The binder covers a surface made of an exposed strand near the target's N-terminus, a neighbouring face of sheet rich in histidines, and the helices on either side. The target is a bacterial MobA/VirD2-like nuclease domain-containing protein, and the binder is a 67-residue minibinder with two helices and a strand at the interface.

Target sequence: MAYTKIHAITATVDKAVAYICNPDKTDESIYISSYACAPETAAIDFKYTLDHCRENSPNKAYHLIQAFAPGEVSFEEAHQIGKELADKVLEGKYSYVVTTHIDKGHVHNHIIFCAADNIERKR

Starting binder: SIQAQIDAQAAAIKVAMEAMKKNPGEKGTINLGNVPEELQNVDPEVEKLMEEDEKKGKSSTYTIITP

Backbone model:
């Protein structure tokens, strides 16, 4: 059984990316994956794509949380599931960072992705 | 199955994203099942970040509960 939340980020992309990539929460950064960006520069990479987008919107990125019940999945399974979810939602068109936080009693994924796609520069 | 759960989550997320594009600042819930209350706040620090973002702009948030 899974719970998800999605937040449209308008102002705090850099803080959100820095938080989800914290090595203390991701087993010394083992559970950090990215697509079409680097985790350490993702906020800059997203801004570049957004600056080349013709559409104006307050939404800069989306922050998705995917929570699992205690013992439902291993850390590796959770991380793979997070990447699979990102790929199904985004269809390879958007830059994203996926992290798995293991430091709490509830394993959960964070997925932050750019609001504009890389190919058509659309939202 | 896990694949069915991923597919259901992905579909619900796409619906939420369309709503967030059309109605900036709107909050909502897409409830397709039952989830223990303890799963709804697994990362309090992220809740603080989301609140900060909402105070600085018209941020939207959707909660999605799938079987």
């Amino acid at each position: 059984m899974a719970y998800t939340k999605i937040h449209a980020i308008t102002a705090t992309v850099d803080k959100a990316v820095a938080y989800i990539c914290n090595p203390d929460k991701t087993d010394e950064s083992i559970y950090i994956s990215s697509y079409a960006c680097a985790p350490e520069t993702a906020a800059i990479d997203f801004k570049y794509t957004l600056d080349h987008c013709r559409e104006n919107s307050p939404n800069k990125a989306y922050h998705l949380i995917q929570a699992f019940a205690p013992g439902e999945v291993s850390f590796e399974e959770a991380h793979q599931i997070g990447k699979e979810l990102a790929d199904k939602v985004l269809e390879g068109k958007y830059s994203y960072v996926v992290t798995t936080h293991i430091d709490k009693g509830h394993v959960h994924n964070h997925i932050i992705f750019c609001a504009a796609d890389n190919i058509e520069r659309k939202r | 199955s896990i694949q069915a759960q991923i597919d259901a989550q992905a579909a619900a997320i796409k619906v939420a994203m369309e709503a967030m594009k059309k109605n900036p600042g709107e909050k909502g819930t897409i409830n397709l099942g039952n989830v223990p209350e303890e799963l709804q706040n697994v990362d309090p620090e992220v809740e603080k970040l989301m609140e900060e973002d909402e105070k600085k702009g018209k941020s939207s948030t959707y909660t999605i509960i799938t079987p």

All structures and effects here are computed by modelling, and none is measured. Each design mutates the incumbent, the best binder so far, and is compared with it. Mutations always refer to binder residues.

Problem. Binder Y62 pairs backbone to backbone with target I6. State whether Y62F is predicted to be favourable or unfavourable for binding.

Solution. Neither; it looks neutral in the model, and the incumbent stays. F62 keeps the pairing, which runs through main-chain atoms and so probably has no need of the tyrosine hydroxyl.

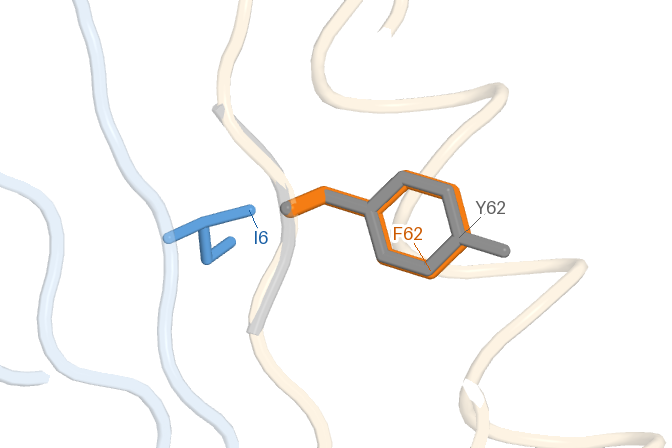
Y62F beside target I6, with the old side chain in gray, the new one in orange and target residues in blue. These views use one predicted model apiece and draw its polar contacts as dashes; the discussion ignores those that don't recur across predictions.

Problem. K56, in the binder's second helix, rests on target A11 and lies near the like charge of target K15. Is K56Y likely to strengthen predicted binding?

Solution. No, it is probably neutral, and is not kept. Y56 removes the like-charge pairing and touches target A11 and T12, but binder V46 loses contact with target Y19 and H110. Gains and losses may cancel.

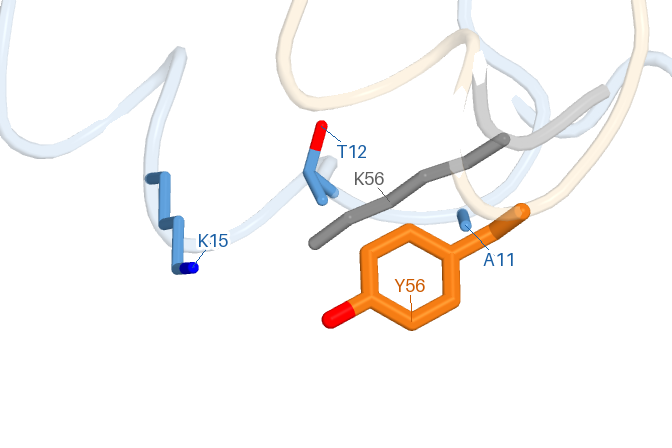
K56Y with target A11, T12 and K15.

Problem. V46, in the second helix, sits against target Y19, H63, I65 and H110, while T63, in the binder's strand, touches target Y3. Would V46A+T63E tighten or loosen the modelled grip on the target?

Solution. Tighten it, according to the model, so this becomes the incumbent. A46 touches only target Y19, and E63 adds a hydrogen bond to target Y3. The smaller residue may let the helix settle while the glutamate secures the strand, but the credit cannot be divided between them.

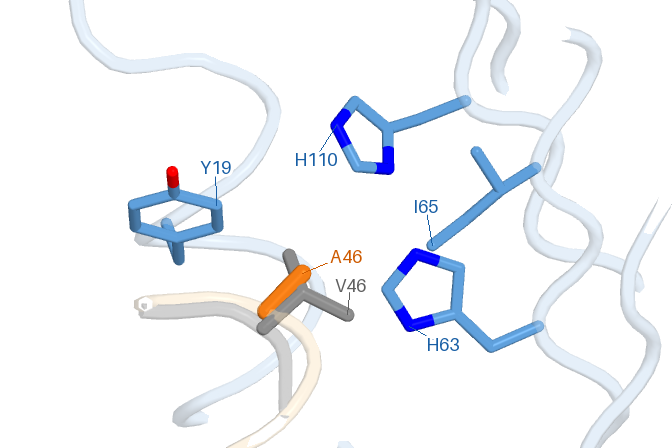
V46A with target Y19, H63, I65 and H110.

Problem. Binder loop residue V35 touches target Y3. S60, in the binder's strand, makes backbone hydrogen bonds with target H7 and A8. State whether V35T+S60A should be favourable or unfavourable for predicted binding.

Solution. Unfavourable in the prediction, and the pair is dropped. T35 still touches target Y3, but A60 keeps only the A8 pairing, and binder S59 loses its hydrogen bonds to target A8 and T10. The start of the strand may be less well held, though either mutation could be responsible.

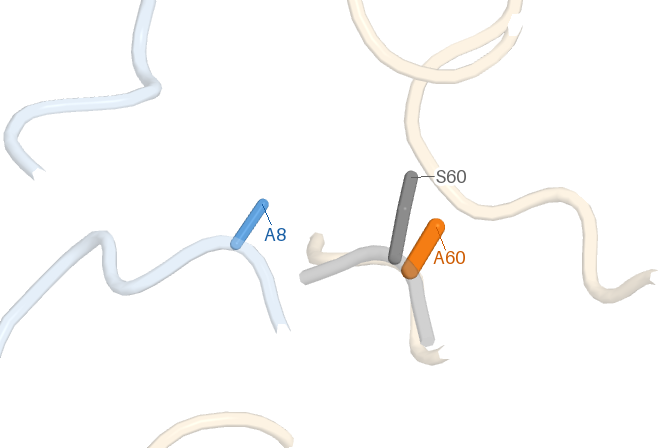
S60A with target A8.

Problem. Q9, in the first helix, touches target A2 and T4 and hydrogen-bonds to target Q66. E45, in the second, lies on target Y19 and forms a salt bridge with target K25. Is Q9H+E45R likely to strengthen binding in the model?

Solution. No, it is predicted to weaken it. H9 touches target M1 and bonds to T4 but lets go of Q66. R45 stays on target Y19 without the salt bridge, as expected of a positive charge near a lysine. Both losses plausibly contribute, and the incumbent stands.

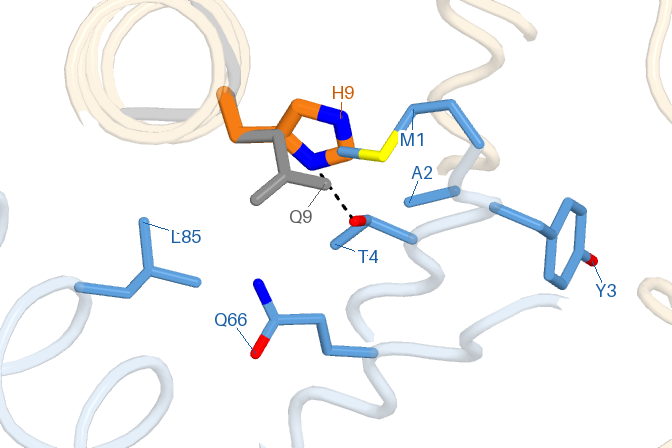
Q9H with target M1, A2, Y3, T4, Q66 and L85.

Problem. Binder Q9 still bonds to target Q66, and binder A46 rests on target Y19. Would Q9F+A46G be expected to tighten or loosen the grip?

Solution. Loosen it, by prediction, so neither mutation is kept. F9 spreads across target M1 through T4 but has no polar group for Q66. G46 trades side-chain contact with target Y19 for a backbone hydrogen bond. The lost Q66 bond could be the cost, as could glycine's tendency to destabilise helices.

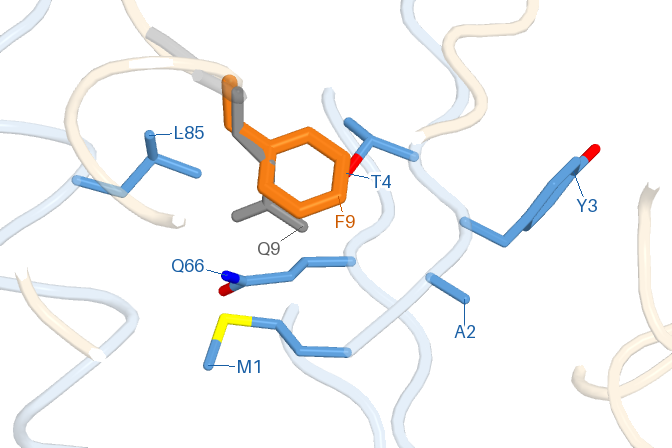
Q9F with target M1, A2, Y3, T4, Q66 and L85.

Problem. Q40, in the loop before the second helix, has no consistent contact with the target in the incumbent. State whether Q40M is favourable or unfavourable for computed binding.

Solution. Favourable, as computed, and it joins the incumbent. M40 lies against target Y3, and binder Q9 gains a hydrogen bond to the backbone of target M1. A flexible, nonpolar methionine suits an aromatic ring and may help steady the target's N-terminus.

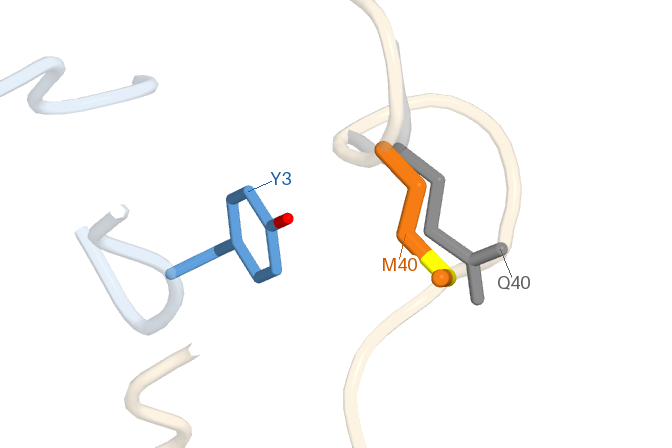
Q40M with target Y3.

Problem. In the same binder loop, V35 touches target Y3 and V42 nestles against target A67, H106 and H108. Is V35T+V42D likely to strengthen modelled binding?

Solution. No, the model suggests it weakens it, and the incumbent stays. T35 holds on to target Y3, but D42 finds no lasting partner, and binder D43 loses its hydrogen bond to target H101. A carboxylate probably fits poorly where valine was packed, although V35T is not tested alone and may share the cost.

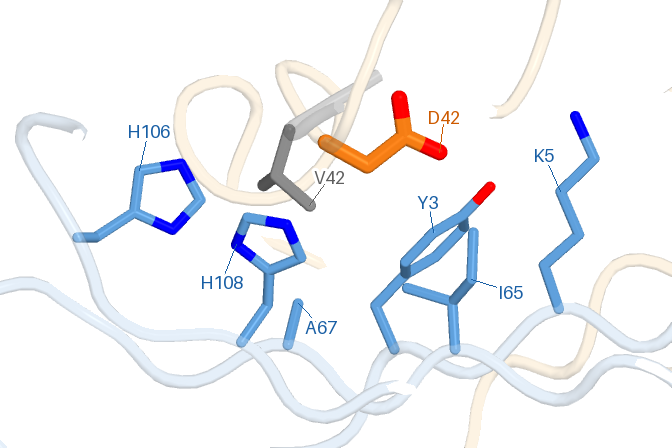
V42D with target Y3, K5, I65, A67, H106 and H108.

Problem. Binder A46 touches target Y19 from the second helix. Would A46S tighten or loosen the predicted grip?

Solution. Neither, likely; the prediction is about the same, and alanine stays. S46 only grazes target Y19, H63, I65 and H110. Serine is close to alanine in size, and its hydroxyl appears to find no useful partner.

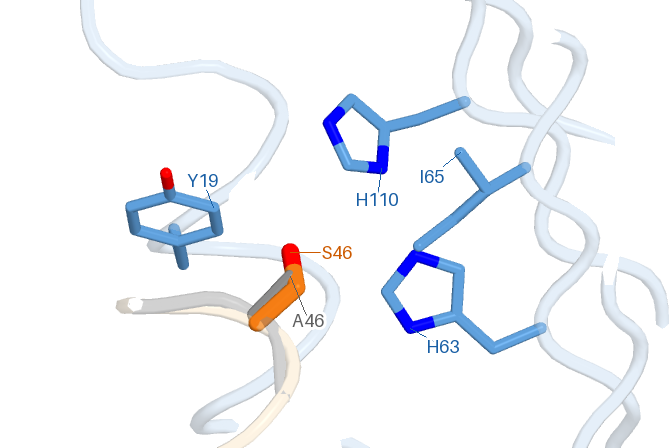
A46S with target Y19, H63, I65 and H110.

Problem. Binder Q9 now touches target T4 and hydrogen-bonds to target Q66 and the M1 backbone. State whether Q9E is expected to be favourable or unfavourable for binding.

Solution. Unfavourable, the model predicts, so glutamine stays. E9 touches target A2 and bonds to T4 and Q66, but the M1 bond goes. Glutamine's neutral amide can both donate and accept hydrogen bonds at just this reach, a combination that glutamate, histidine and phenylalanine all lack. That may be why no replacement helps.

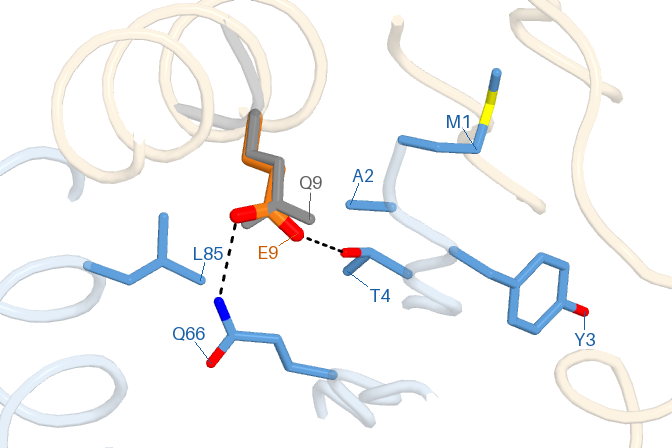
Q9E with target M1, A2, Y3, T4, Q66 and L85.

Problem. Binder A46 rests on target Y19, with the target's sheet close by. Is A46L likely to strengthen computed binding?

Solution. No, it probably weakens it in the model, and is not kept. L46 reaches target H63 and I65 but leaves Y19, while binder D43 loses its bond to target H101 and its packing against H110. With alanine and serine about equal, the inference is that a bulky residue here displaces the nearby aspartate.

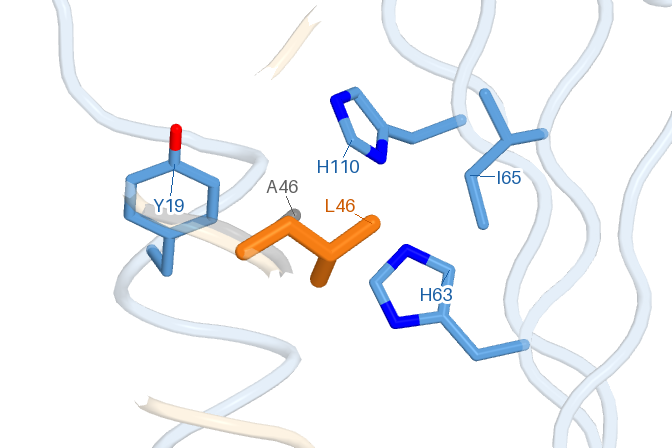
A46L with target Y19, H63, I65 and H110.

Problem. Binder I6, in the first helix, fits against target I81, E84 and L85. Binder E47, in the second, forms a salt bridge with target K5. Would I6F+E47M tighten or loosen the modelled grip?

Solution. Loosen it, as modelled, and the incumbent stands. F6 touches target E84, L85 and K88, but both it and binder I2 lose target I81. M47 touches target K5 with no charge to pair with it. Either a shifted first helix or the missing salt bridge could explain the result.

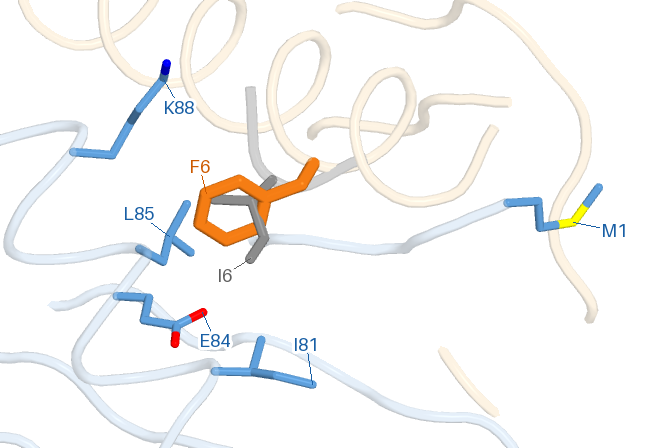
I6F with target M1, I81, E84, L85 and K88.

Problem. Binder K58, in the loop between the second helix and the strand, only brushes target T10. State whether K58P is favourable or unfavourable for predicted binding.

Solution. Favourable in the model, and it is carried into the incumbent. The new proline sits against target T10 and the target's own P58. Its ring offers a compact nonpolar surface and may also stiffen the turn that leads into the strand.

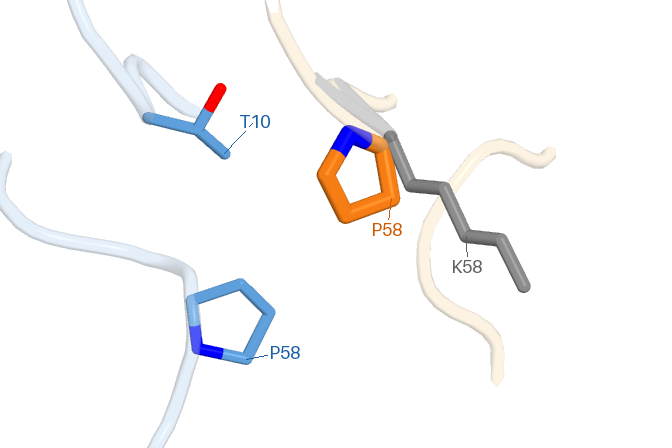
K58P with target T10 and P58.

Problem. Next along that loop, binder S59 hydrogen-bonds to target T10 and the backbone of target A8. Is S59H likely to strengthen binding in the prediction?

Solution. No, it is predicted to weaken it greatly, and serine stays. H59 makes no stable contact, and binder D53 loses its packing against target H7. The small hydroxyl probably fits a tight polar site that cannot take an imidazole ring.

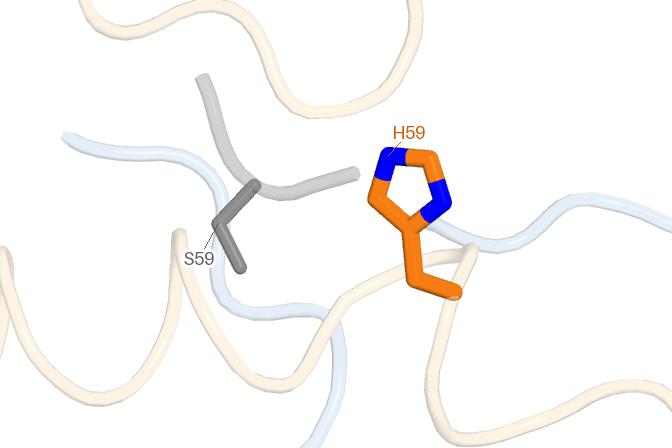
S59H, with the old binder laid onto the new pose.

Problem. Binder D43, just before the second helix, hydrogen-bonds to target Y19, H101, H108 and H110. Would D43E tighten or loosen the computed grip?

Solution. Loosen it, and by a large predicted margin, so aspartate stays. E43 bonds to target Y19 and H110 and leans on I65, but the bonds to H101 and H108 are gone. The charge is unchanged, so the extra methylene probably carries the carboxylate out of position among the histidines.

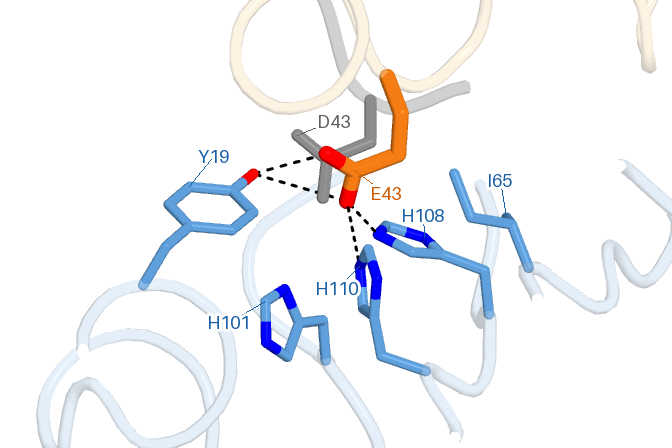
D43E with target Y19, I65, H101, H108 and H110.

Problem. Binder G57, in the loop after the second helix, makes only glancing contact with target T10. State whether G57D should be favourable or unfavourable for modelled binding.

Solution. Unfavourable, by prediction, and it is dropped. D57 has no firmer hold on target T10, while binder P58 loses that residue and binder D53 loses its packing against target T12. Glycine may permit a turn that aspartate adopts less readily.

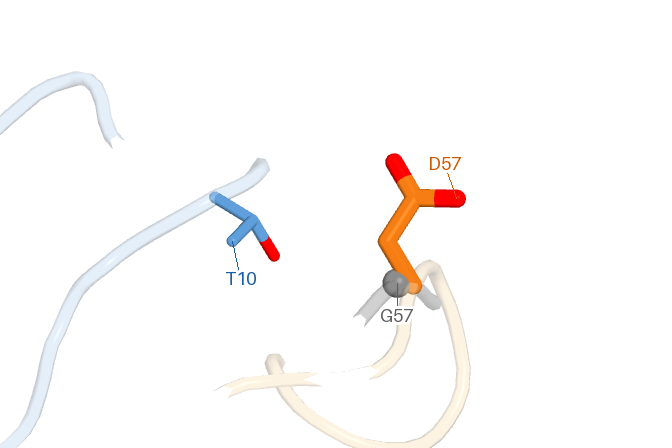
G57D with target T10.

Problem. Binder P24, in the loop after the first helix, touches target P58. Binder I64, in the strand, pairs its backbone with target T4. Is P24Y+I64Q likely to strengthen predicted binding?

Solution. No, the model has it weakening sharply, and the incumbent stays. Neither Y24 nor Q64 keeps a steady contact, and binder Q9 and M40 lose their hold on target M1 and Y3, respectively. Isoleucine favours strands and proline restrains loops, so either change could disturb the binder's shape.

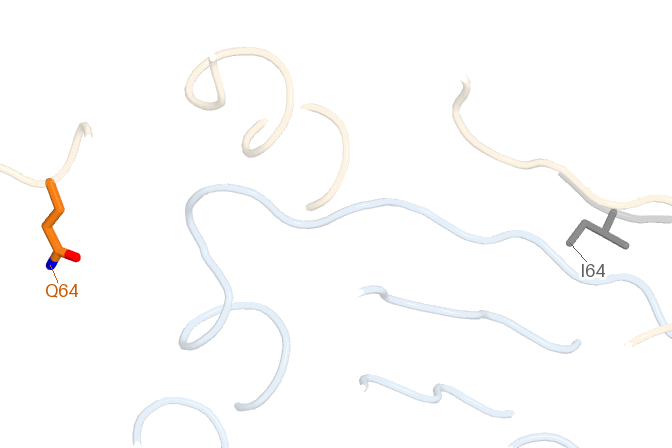
I64Q, with the old binder laid onto the new pose.

Problem. Binder P24 again touches target P58, and binder I64 pairs with target T4. Would P24L+I64S be expected to tighten or loosen the grip?

Solution. Loosen it greatly, the model predicts, and the pair is not kept. L24 and S64 both lose touch with the target. Binder T29 now meets target K5 and H7, and binder I30 pairs with target I6, suggesting that a different segment takes over the target's exposed strand. Since positions 24 and 64 change together in both designs, their effects cannot be separated.

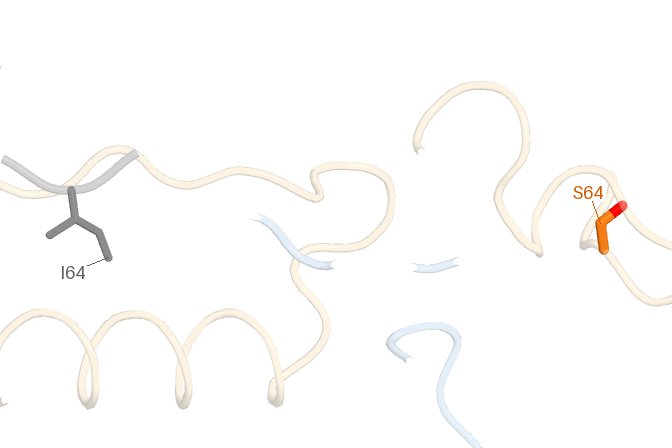
I64S, with the old binder laid onto the new pose.

Problem. Binder D53, late in the second helix, hydrogen-bonds to the side chains of target H7 and T12 and the backbone of target T10, A11 and T12. State whether D53E is favourable or unfavourable for computed binding.

Solution. Unfavourable, as computed, so aspartate stays. E53 keeps the backbone bonds and bonds to the side chains of target T10 and T12, but loses H7. Binder P58 also leaves target T10 and P58. The longer side chain probably nudges the adjoining binder loop away.

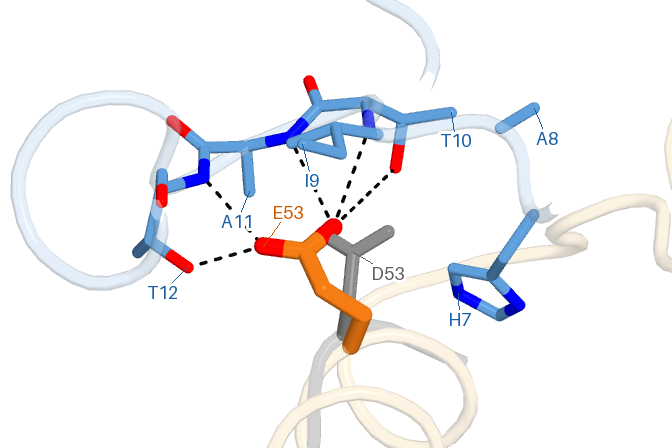
D53E with target H7, A8, I9, T10, A11 and T12.

The best design overall carries Q40M+V46A+K58P+T63E. It is predicted to bind far better than the starting binder, and its interface is modelled with confidence.

Final binder: SIQAQIDAQAAAIKVAMEAMKKNPGEKGTINLGNVPEELMNVDPEAEKLMEEDEKKGPSSTYEIITP

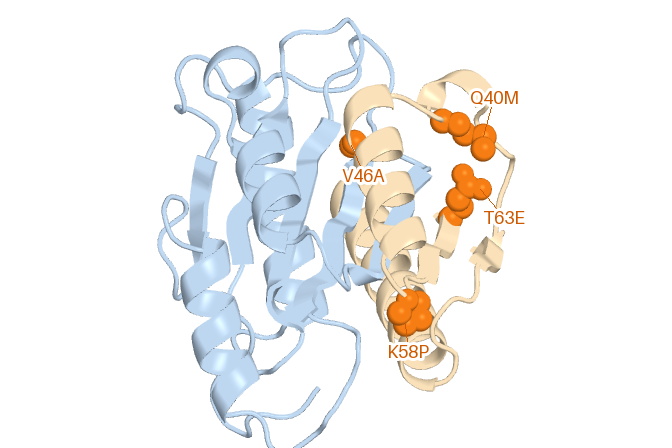
The whole final complex, with the target in pale blue, the binder in pale orange and side chains that differ from the start as orange spheres.

The predictions favour a binder with short, precisely placed polar side chains: aspartate at 43 for target Y19, H101, H108 and H110, aspartate at 53 for target H7 and the T10 to T12 loop, and serine at 59 for target A8 and T10. They also favour glutamine at 9 beside target Q66, methionine at 40 against target Y3, a small residue at 46, and glycine then proline at 57 and 58. The binder's strand should stay paired with target T4 to A8, with tyrosine or phenylalanine at 62.

Less certain, because they are tested only in pairs, are glutamate at binder positions 45, 47 and 63, facing target K25, K5 and Y3, serine at 60, and the nonpolar I6, P24, V42 and I64. The changes to avoid, on these predictions, are lengthening either aspartate, putting bulk at 46 or 59, adding negative charge at 9, 57 or possibly 42, and replacing P24 and I64 together.